# Swapping residues in a minibinder against a Clostridium DUF1284 domain-containing protein

Target sequence: MIKLRPHHLLCLQGYEGKGYDEFFTKNMDKIYDALNNDFSILFQLQTHNDSICECCPNKIDEFNCNSNEKIIAMDNKVLSKFNLKPNGVYNFHHTIEFINSKITYDIFENICGSCEWYDLGICKEKIFKK

Starting binder: MTEEEYIKLMEKAQKDYRERREEMKEDFAEEHADDDEPDEEAVAEFKEELYETGKEFAKELGEITDKWIAEQ

The two are predicted to dock like this:
């Protein structure tokens, strides 16, 4: 079962095949395709490094990354804003529709405003354009 | 319901959808078995049908999740 940290539910919506390096993007492409080509796909929420983090250059170990406090804060905001259970099992497509039905510009900024990619506006455009 | 019962329901529903999806693909392939290249309109209609079936299924899974959350 695919494991996802909560804030990746937003980041995956903005993914355009670009990232830190080819090792990261090959893994991300695989996960992205699996999630988007099967409406039945299940995932489990995980509050530490997940399937996407496996190939991330910022990963230190299973429980830590270079920006650990910031990333944990983003995860907790997603869990609280959308009433998601830590380690809960969900359908990806339904969960994305639920999030997008409730998310506002203020909520998005509160969660992702400290993200190093925030100023690019790609995630914001993709989440709110739909 | 318990978390274990919830996960079993979700996995069963996923299996049922995957079986339905494969059946739809097999039916389309049989319908166009004599075609070297299926009509673009027929392919587009089939893709739309797959998409709508997938959305219906995601809604059903969401209803299971909503019940589980409500019981917590």
């Amino acid at each position: 079962m695919i494991k996802l940290r909560p804030h990746h539910l937003l980041c995956l919506q903005g993914y355009e095949g670009k990232g830190y390096d080819e090792f990261f993007t090959k893994n991300m492409d695989k996960i992205y395709d699996a999630l988007n080509n099967d409406f039945s796909i299940l995932f489990q929420l995980q509050t530490h490094n997940d399937s996407i983090c496996e190939c991330c250059p910022n990963k230190i170990d299973e429980f830590n990354c270079n920006s650990n406090e910031k990333i944990i804060a983003m995860d907790n905001k997603v869990l609280s804003k959308f009433n998601l259970k830590p380690n809960g099992v969900y359908n990806f497509h339904h969960t994305i529709e639920f999030i997008n039905s409730k998310i506002t510009y203020d909520i998005f900024e509160n969660i992702c405003g400290s993200c190093e990619w925030y100023d690019l506006g790609i995630c914001k455009e993709k989440i709110f354009k739909k | 319901m318990t978390e274990e019962e919830y996960i079993k329901l979700m996995e069963k529903a996923q299996k049922d959808y995957r079986e339905r999806r494969e059946e739809m693909k097999e039916d389309f392939a049989e319908e166009h078995a004599d075609d070297d290249e299926p009509d673009e309109e027929a392919v587009a209609e089939f893709k739309e049908e797959l998409y709508e079936t997938g959305k219906e299924f995601a809604k059903e899974l969401g209803e299971i999740t909503d019940k589980w959350i409500a019981e917590q």

Every structure and binding verdict here came from a prediction, not a measurement.

## 1. M10K and Q14F

In the binder's first helix, M10 and Q14 lay against target L42, and Q14 hydrogen-bonded to the target's S40 backbone. The predicted binding verdict on M10K with Q14F: much worsened. The mutant could not be placed reliably on the target. Burying a charge or losing the hydrogen bond could have been responsible.

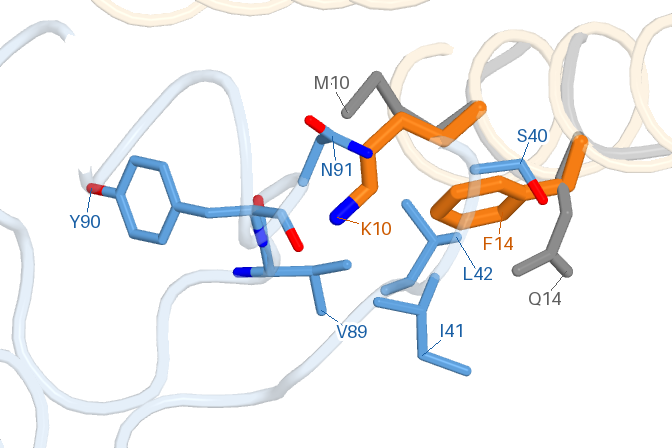
M10K and Q14F overlaid on the parent's pose, with old side chains gray, new ones orange, and target residues, including S40 and L42, blue. Throughout, dashed lines are the polar contacts of just the one model drawn; the text goes by what most predictions agree on, which may be fewer bonds.

## 2. Y17F and L61A

Binder Y17 rested on target S40, and L61, in the second helix, on target N91. In simulations, the Y17F/L61A mutant was predicted to bind far more favorably than the starting design, and it became the parent. Both new residues kept the same partners, so the contacts did not explain the gain. Perhaps the smaller alanine relieved crowding.

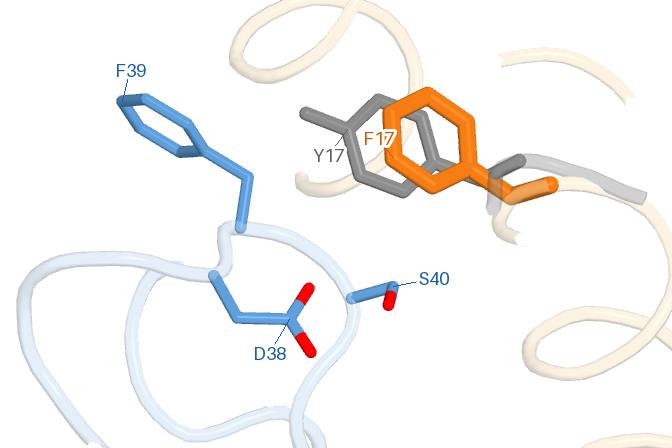
Y17F beside target D38, F39 and S40.

## 3. E3Q and A61P

Binder E3 had no stable partner, while A61 sat against target N91. E3Q with A61P seemed to diminish predicted affinity sharply. The binder shifted: Q3 hydrogen-bonded to the target's V89 backbone in place of binder Y6, and P61 only grazed N91. Proline, lacking a backbone amide hydrogen, probably disturbed the second helix.

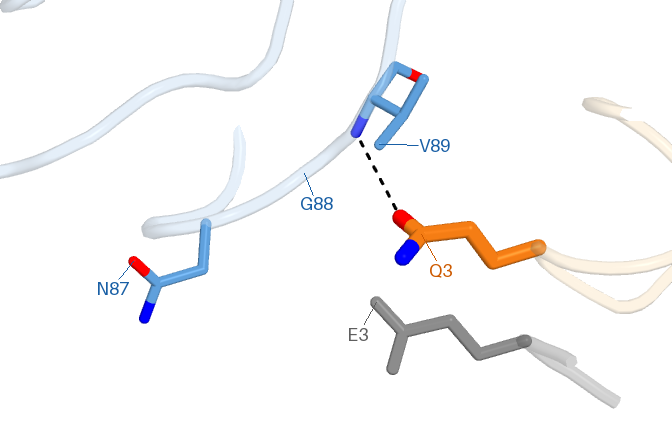
E3Q beside target N87, G88 and V89.

## 4. R18K and G62S

Consider R18K with G62S, where binder R18 had formed a salt bridge with target D38 and G62 had brushed target H94. The pair hardly changed predicted binding and was not kept. K18 preserved the bridge, suggesting that either positive residue could serve, and S62 skimmed target Y90. A shift in pose traded other contacts, breaking binder R21's bridge to D38.

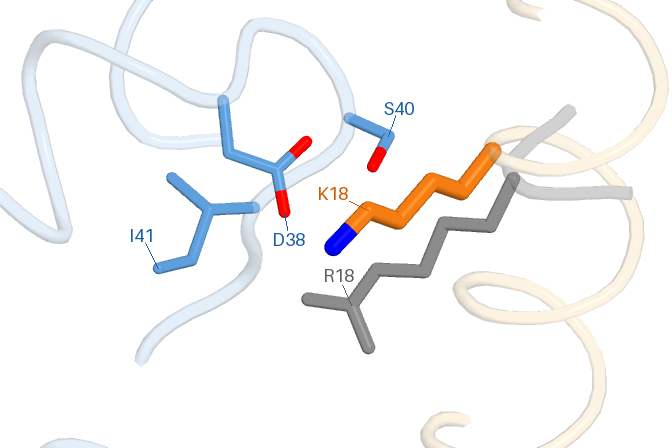
R18K beside target D38, S40 and I41.

## 5. I7Y and A61H

Binder I7 leaned on target V89, and A61 on target N91. The I7Y/A61H mutant's modelled binding fell far short of the parent's. No dependable pose emerged. Either ring may have been too bulky for its site.

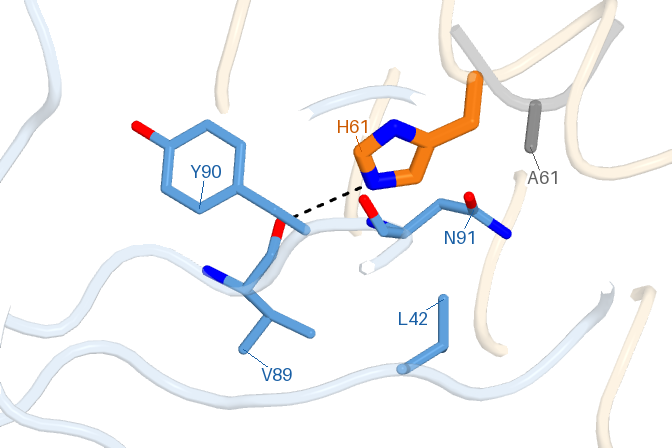
A61H beside target L42, Y90 and N91.

## 6. K55L and A61K

Along the binder's second helix, K55 met target F39 and A61 met target N91. The computed verdict on K55L with A61K: binding greatly worsened. The complex had no trustworthy arrangement. A long lysine at 61 may have crowded the interface, though removing the charge at 55 could also have mattered.

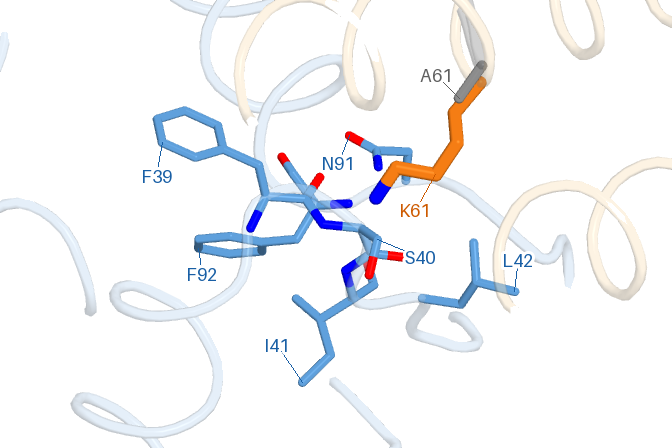
A61K overlaid on the parent's pose, near target F39, L42 and N91.

## 7. Q14E

Binder Q14 touched target S40 and L42 and hydrogen-bonded to the S40 backbone. In simulations, the Q14E mutant was predicted to bind far less favorably than the parent. E14 kept both neighbors, but its hydrogen bond moved to the L42 backbone. Glutamate resembles glutamine in shape, so the likely cost was a lost hydrogen-bond donor or a partly buried negative charge.

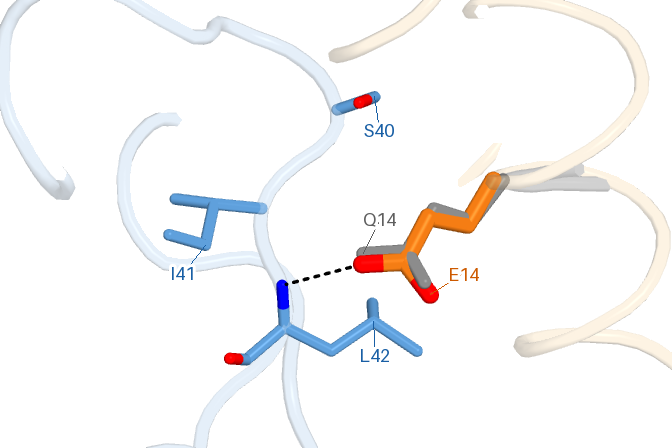
Q14E beside target S40, I41 and L42.

## 8. I7T and T65I

Binder I7 contacted target V89, and T65 contacted target Y90. I7T with T65I appeared to cut predicted affinity steeply. T7 lost its partner, while I65 reached target Y90, N91 and H94. The binder moved, losing its Q14 hydrogen bond and R18 salt bridge, and the added packing apparently could not compensate.

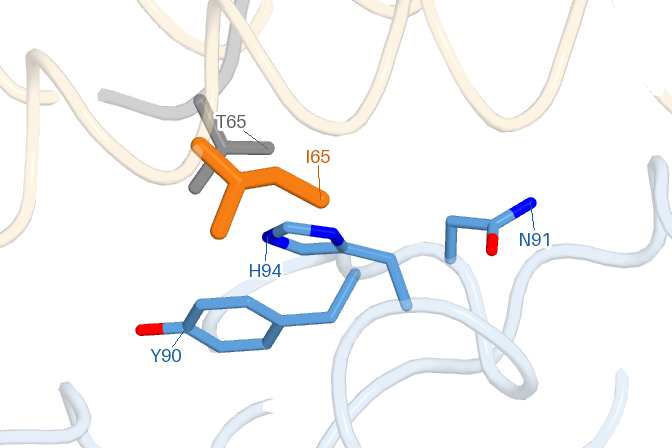
T65I beside target Y90, N91 and H94.

## 9. Q72M

Take Q72M, at the binder's tail, where glutamine only grazed target K85 in the parent. The swap hurt predicted binding. Yet M72 settled against K85, and binder R18 gained a hydrogen bond to target S40. These contacts did not account for the decline.

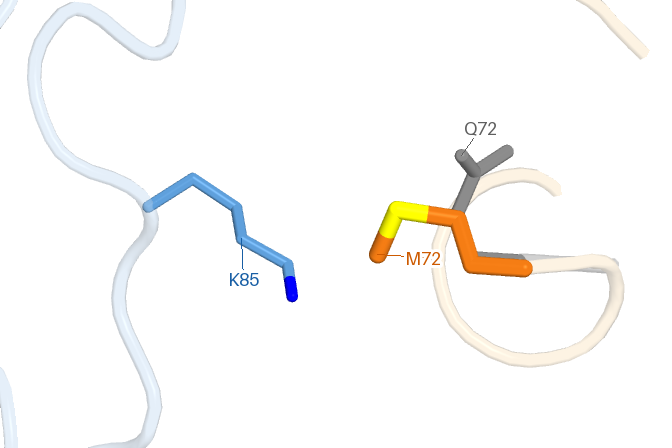
Q72M beside target K85.

## 10. R18D and A58R

Binder R18 paired with target D38, while A58 lightly touched target F39, N91, H93 and H94. In predicted binding, the R18D/A58R mutant trailed the parent badly. It found no reliable placement. Aspartate probably repelled D38, and arginine may have overfilled the space at 58.

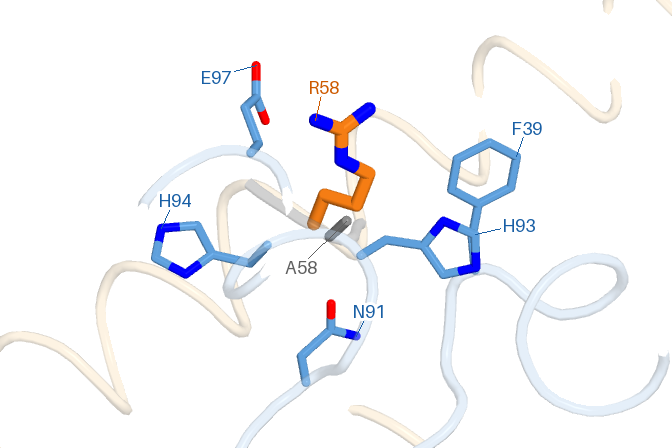
A58R overlaid on the parent's pose, near target F39, H93 and H94.

## 11. K55G

Binder K55 lay against target F39. The predicted verdict on K55G: much weaker binding. Glycine made no lasting contact, and the binder shifted, losing its R21 salt bridge and the packing of its A61 and W68. Lysine's long hydrocarbon stem probably helped seat the binder on F39, and glycine may also have loosened the helix.

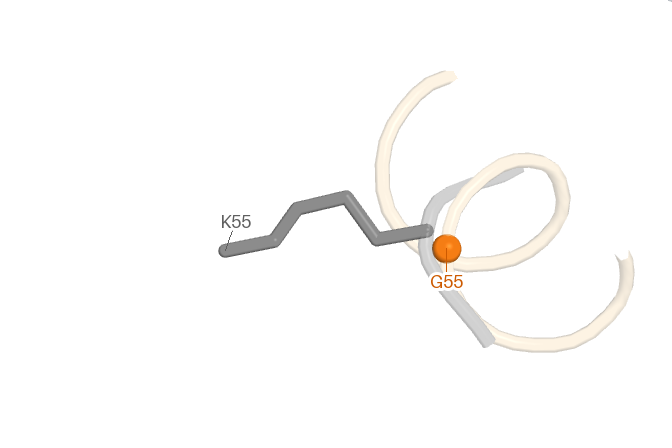
K55G with the parent overlaid on the new pose and no target residue near enough to draw.

## 12. R21K and D66T

Binder R21 formed a salt bridge with target D38, and D66 brushed target H94. From simulations of the complex, the R21K/D66T mutant was expected to bind less favorably than the parent. K21 scarcely reached D38, T66 had no stable partner, and the shifted binder lost its Q14 hydrogen bond. Lysine's shorter reach may have contributed.

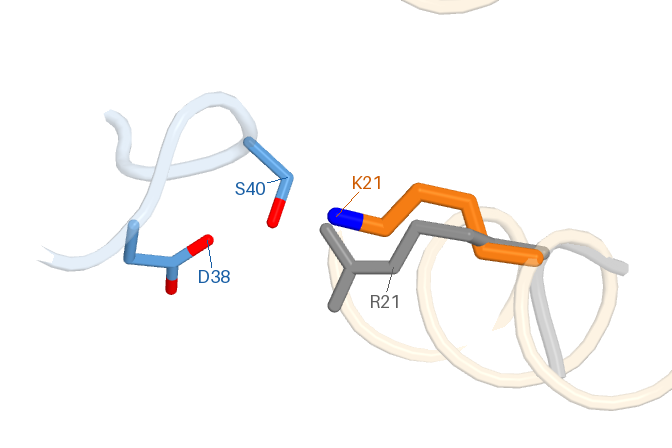
R21K near target D38 and S40, with the parent overlaid on the new pose.

## 13. A58V

Binder A58 made only glancing contact with target F39, N91, H93 and H94. A58V seemed to enhance predicted affinity, and this mutant became the parent. Valine nestled against F39, H93 and H94, probably filling space that alanine left open and arginine would overrun. Binder K55 also gained a salt bridge with target E97, and binder W68 reached target Y90.

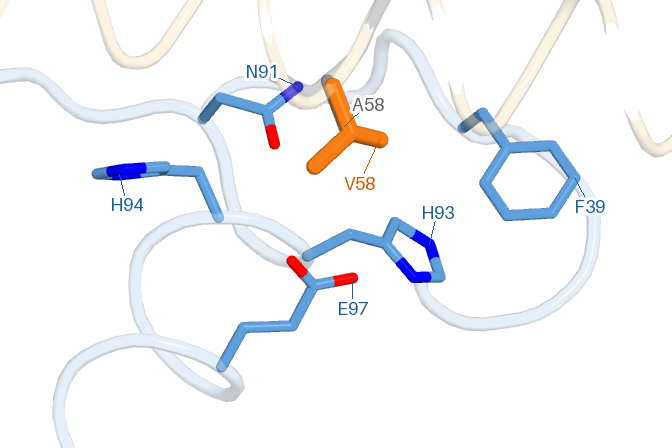
A58V beside target F39, H93 and H94.

## 14. R21K and G54M

Now consider R21K with G54M, where binder R21 had bridged to target D38 and G54 had skimmed target F39. The pair hurt modelled binding. M54 pressed against target F39 and S40, but the pose shifted, binder Y51 left F39, and K21 held no contact. This again hinted that arginine suited position 21, although R21K was never tested alone.

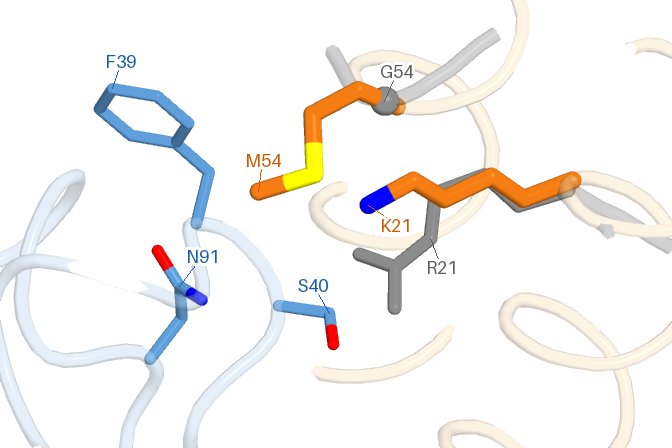
G54M and R21K with target F39, S40 and N91, the parent overlaid on the new pose.

## 15. Y6F and K55F

Binder Y6 hydrogen-bonded to the target's V89 backbone, while K55 engaged target F39 and E97. The Y6F/K55F mutant greatly underperformed the parent in computed binding. F6 lay against target G88 and V89 without the hydrogen bond, and F55 merely brushed E97. Both swaps removed a polar interaction, and either loss could explain the result.

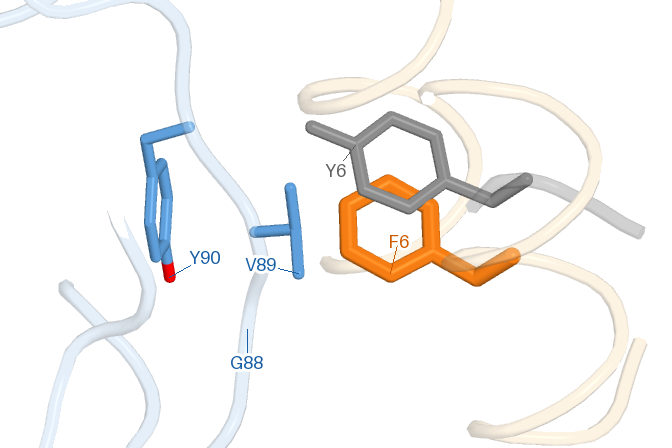
Y6F beside target G88, V89 and Y90.

## 16. E3Q and D66N

Binder E3 grazed target N87, and D66 had no consistent partner. The predicted binding verdict on E3Q with D66N: roughly steady, so the parent stayed. Q3 still grazed N87, and N66 just reached target H94. Neither negative charge appeared to matter much at these fringe positions.

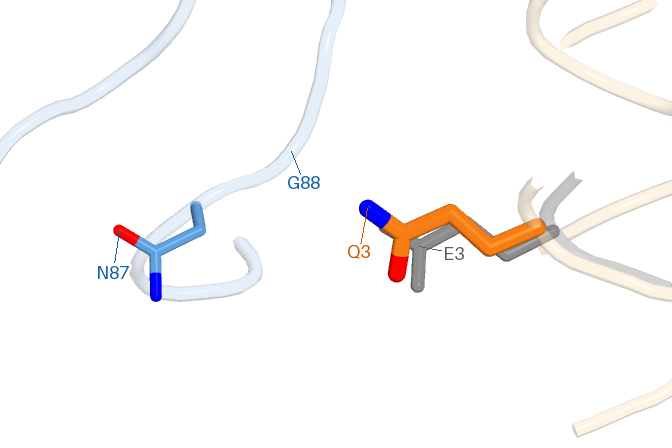
E3Q beside target N87 and G88.

## 17. E3M and I69L

Binder E3 lightly touched target N87, as I69 did target N83 and K85. In simulations, the E3M/I69L mutant was predicted to bind more favorably than the parent, and so replaced it. M3 lay along target N87 and G88, and L69 against K85. Closer hydrophobic packing near the binder's termini probably helped, though neither swap could be credited alone.

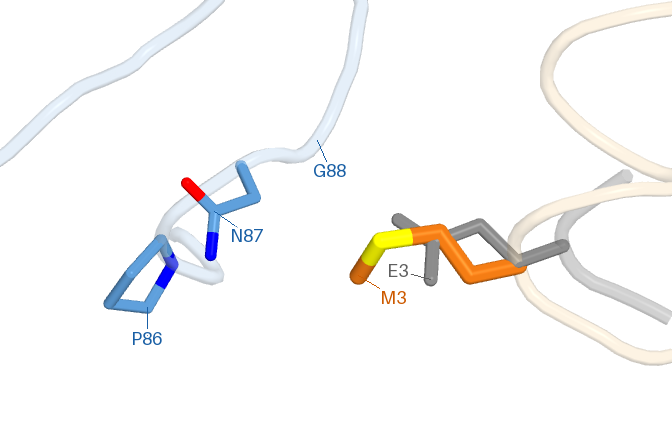
E3M beside target P86, N87 and G88.

## What the target wants

The best design carried E3M, Y17F, A58V, L61A and I69L, and was predicted to bind far better than the start, with a confidently modelled interface.

Final binder: MTMEEYIKLMEKAQKDFRERREEMKEDFAEEHADDDEPDEEAVAEFKEELYETGKEFVKEAGEITDKWLAEQ

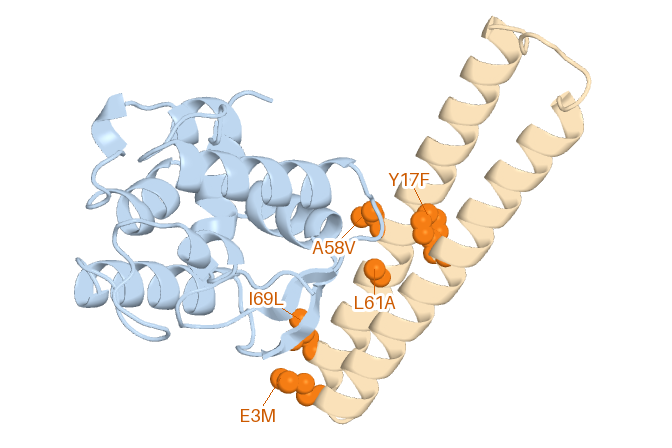
The final complex, with the target pale blue, the binder pale orange, and side chains changed from the start as orange spheres.

On the binder's first helix, the predictions favored keeping hydrogen-bond donors, Y6 and Q14, facing the target's V89 and S40 backbone, and positive residues at 18 and 21 facing target D38. Lysine was tolerated at 18, while arginine looked safer at 21. Hydrophobic M3, I7, M10 and F17 supplied the surrounding packing.

On the second helix, they favored K55 against target F39, a modestly sized valine at 58 against target F39, H93 and H94, and a small, helix-friendly alanine at 61 against target N91. Binder T65, W68 and L69 covered target Y90 and K85.

The clearest swaps to avoid were Q14E, K55G and, less severely, Q72M. Paired swaps also cautioned against an acid at 18, arginine at 58, and proline or bulk at 61. Extra packing tended to be disfavored when it came at the cost of existing hydrogen bonds and salt bridges.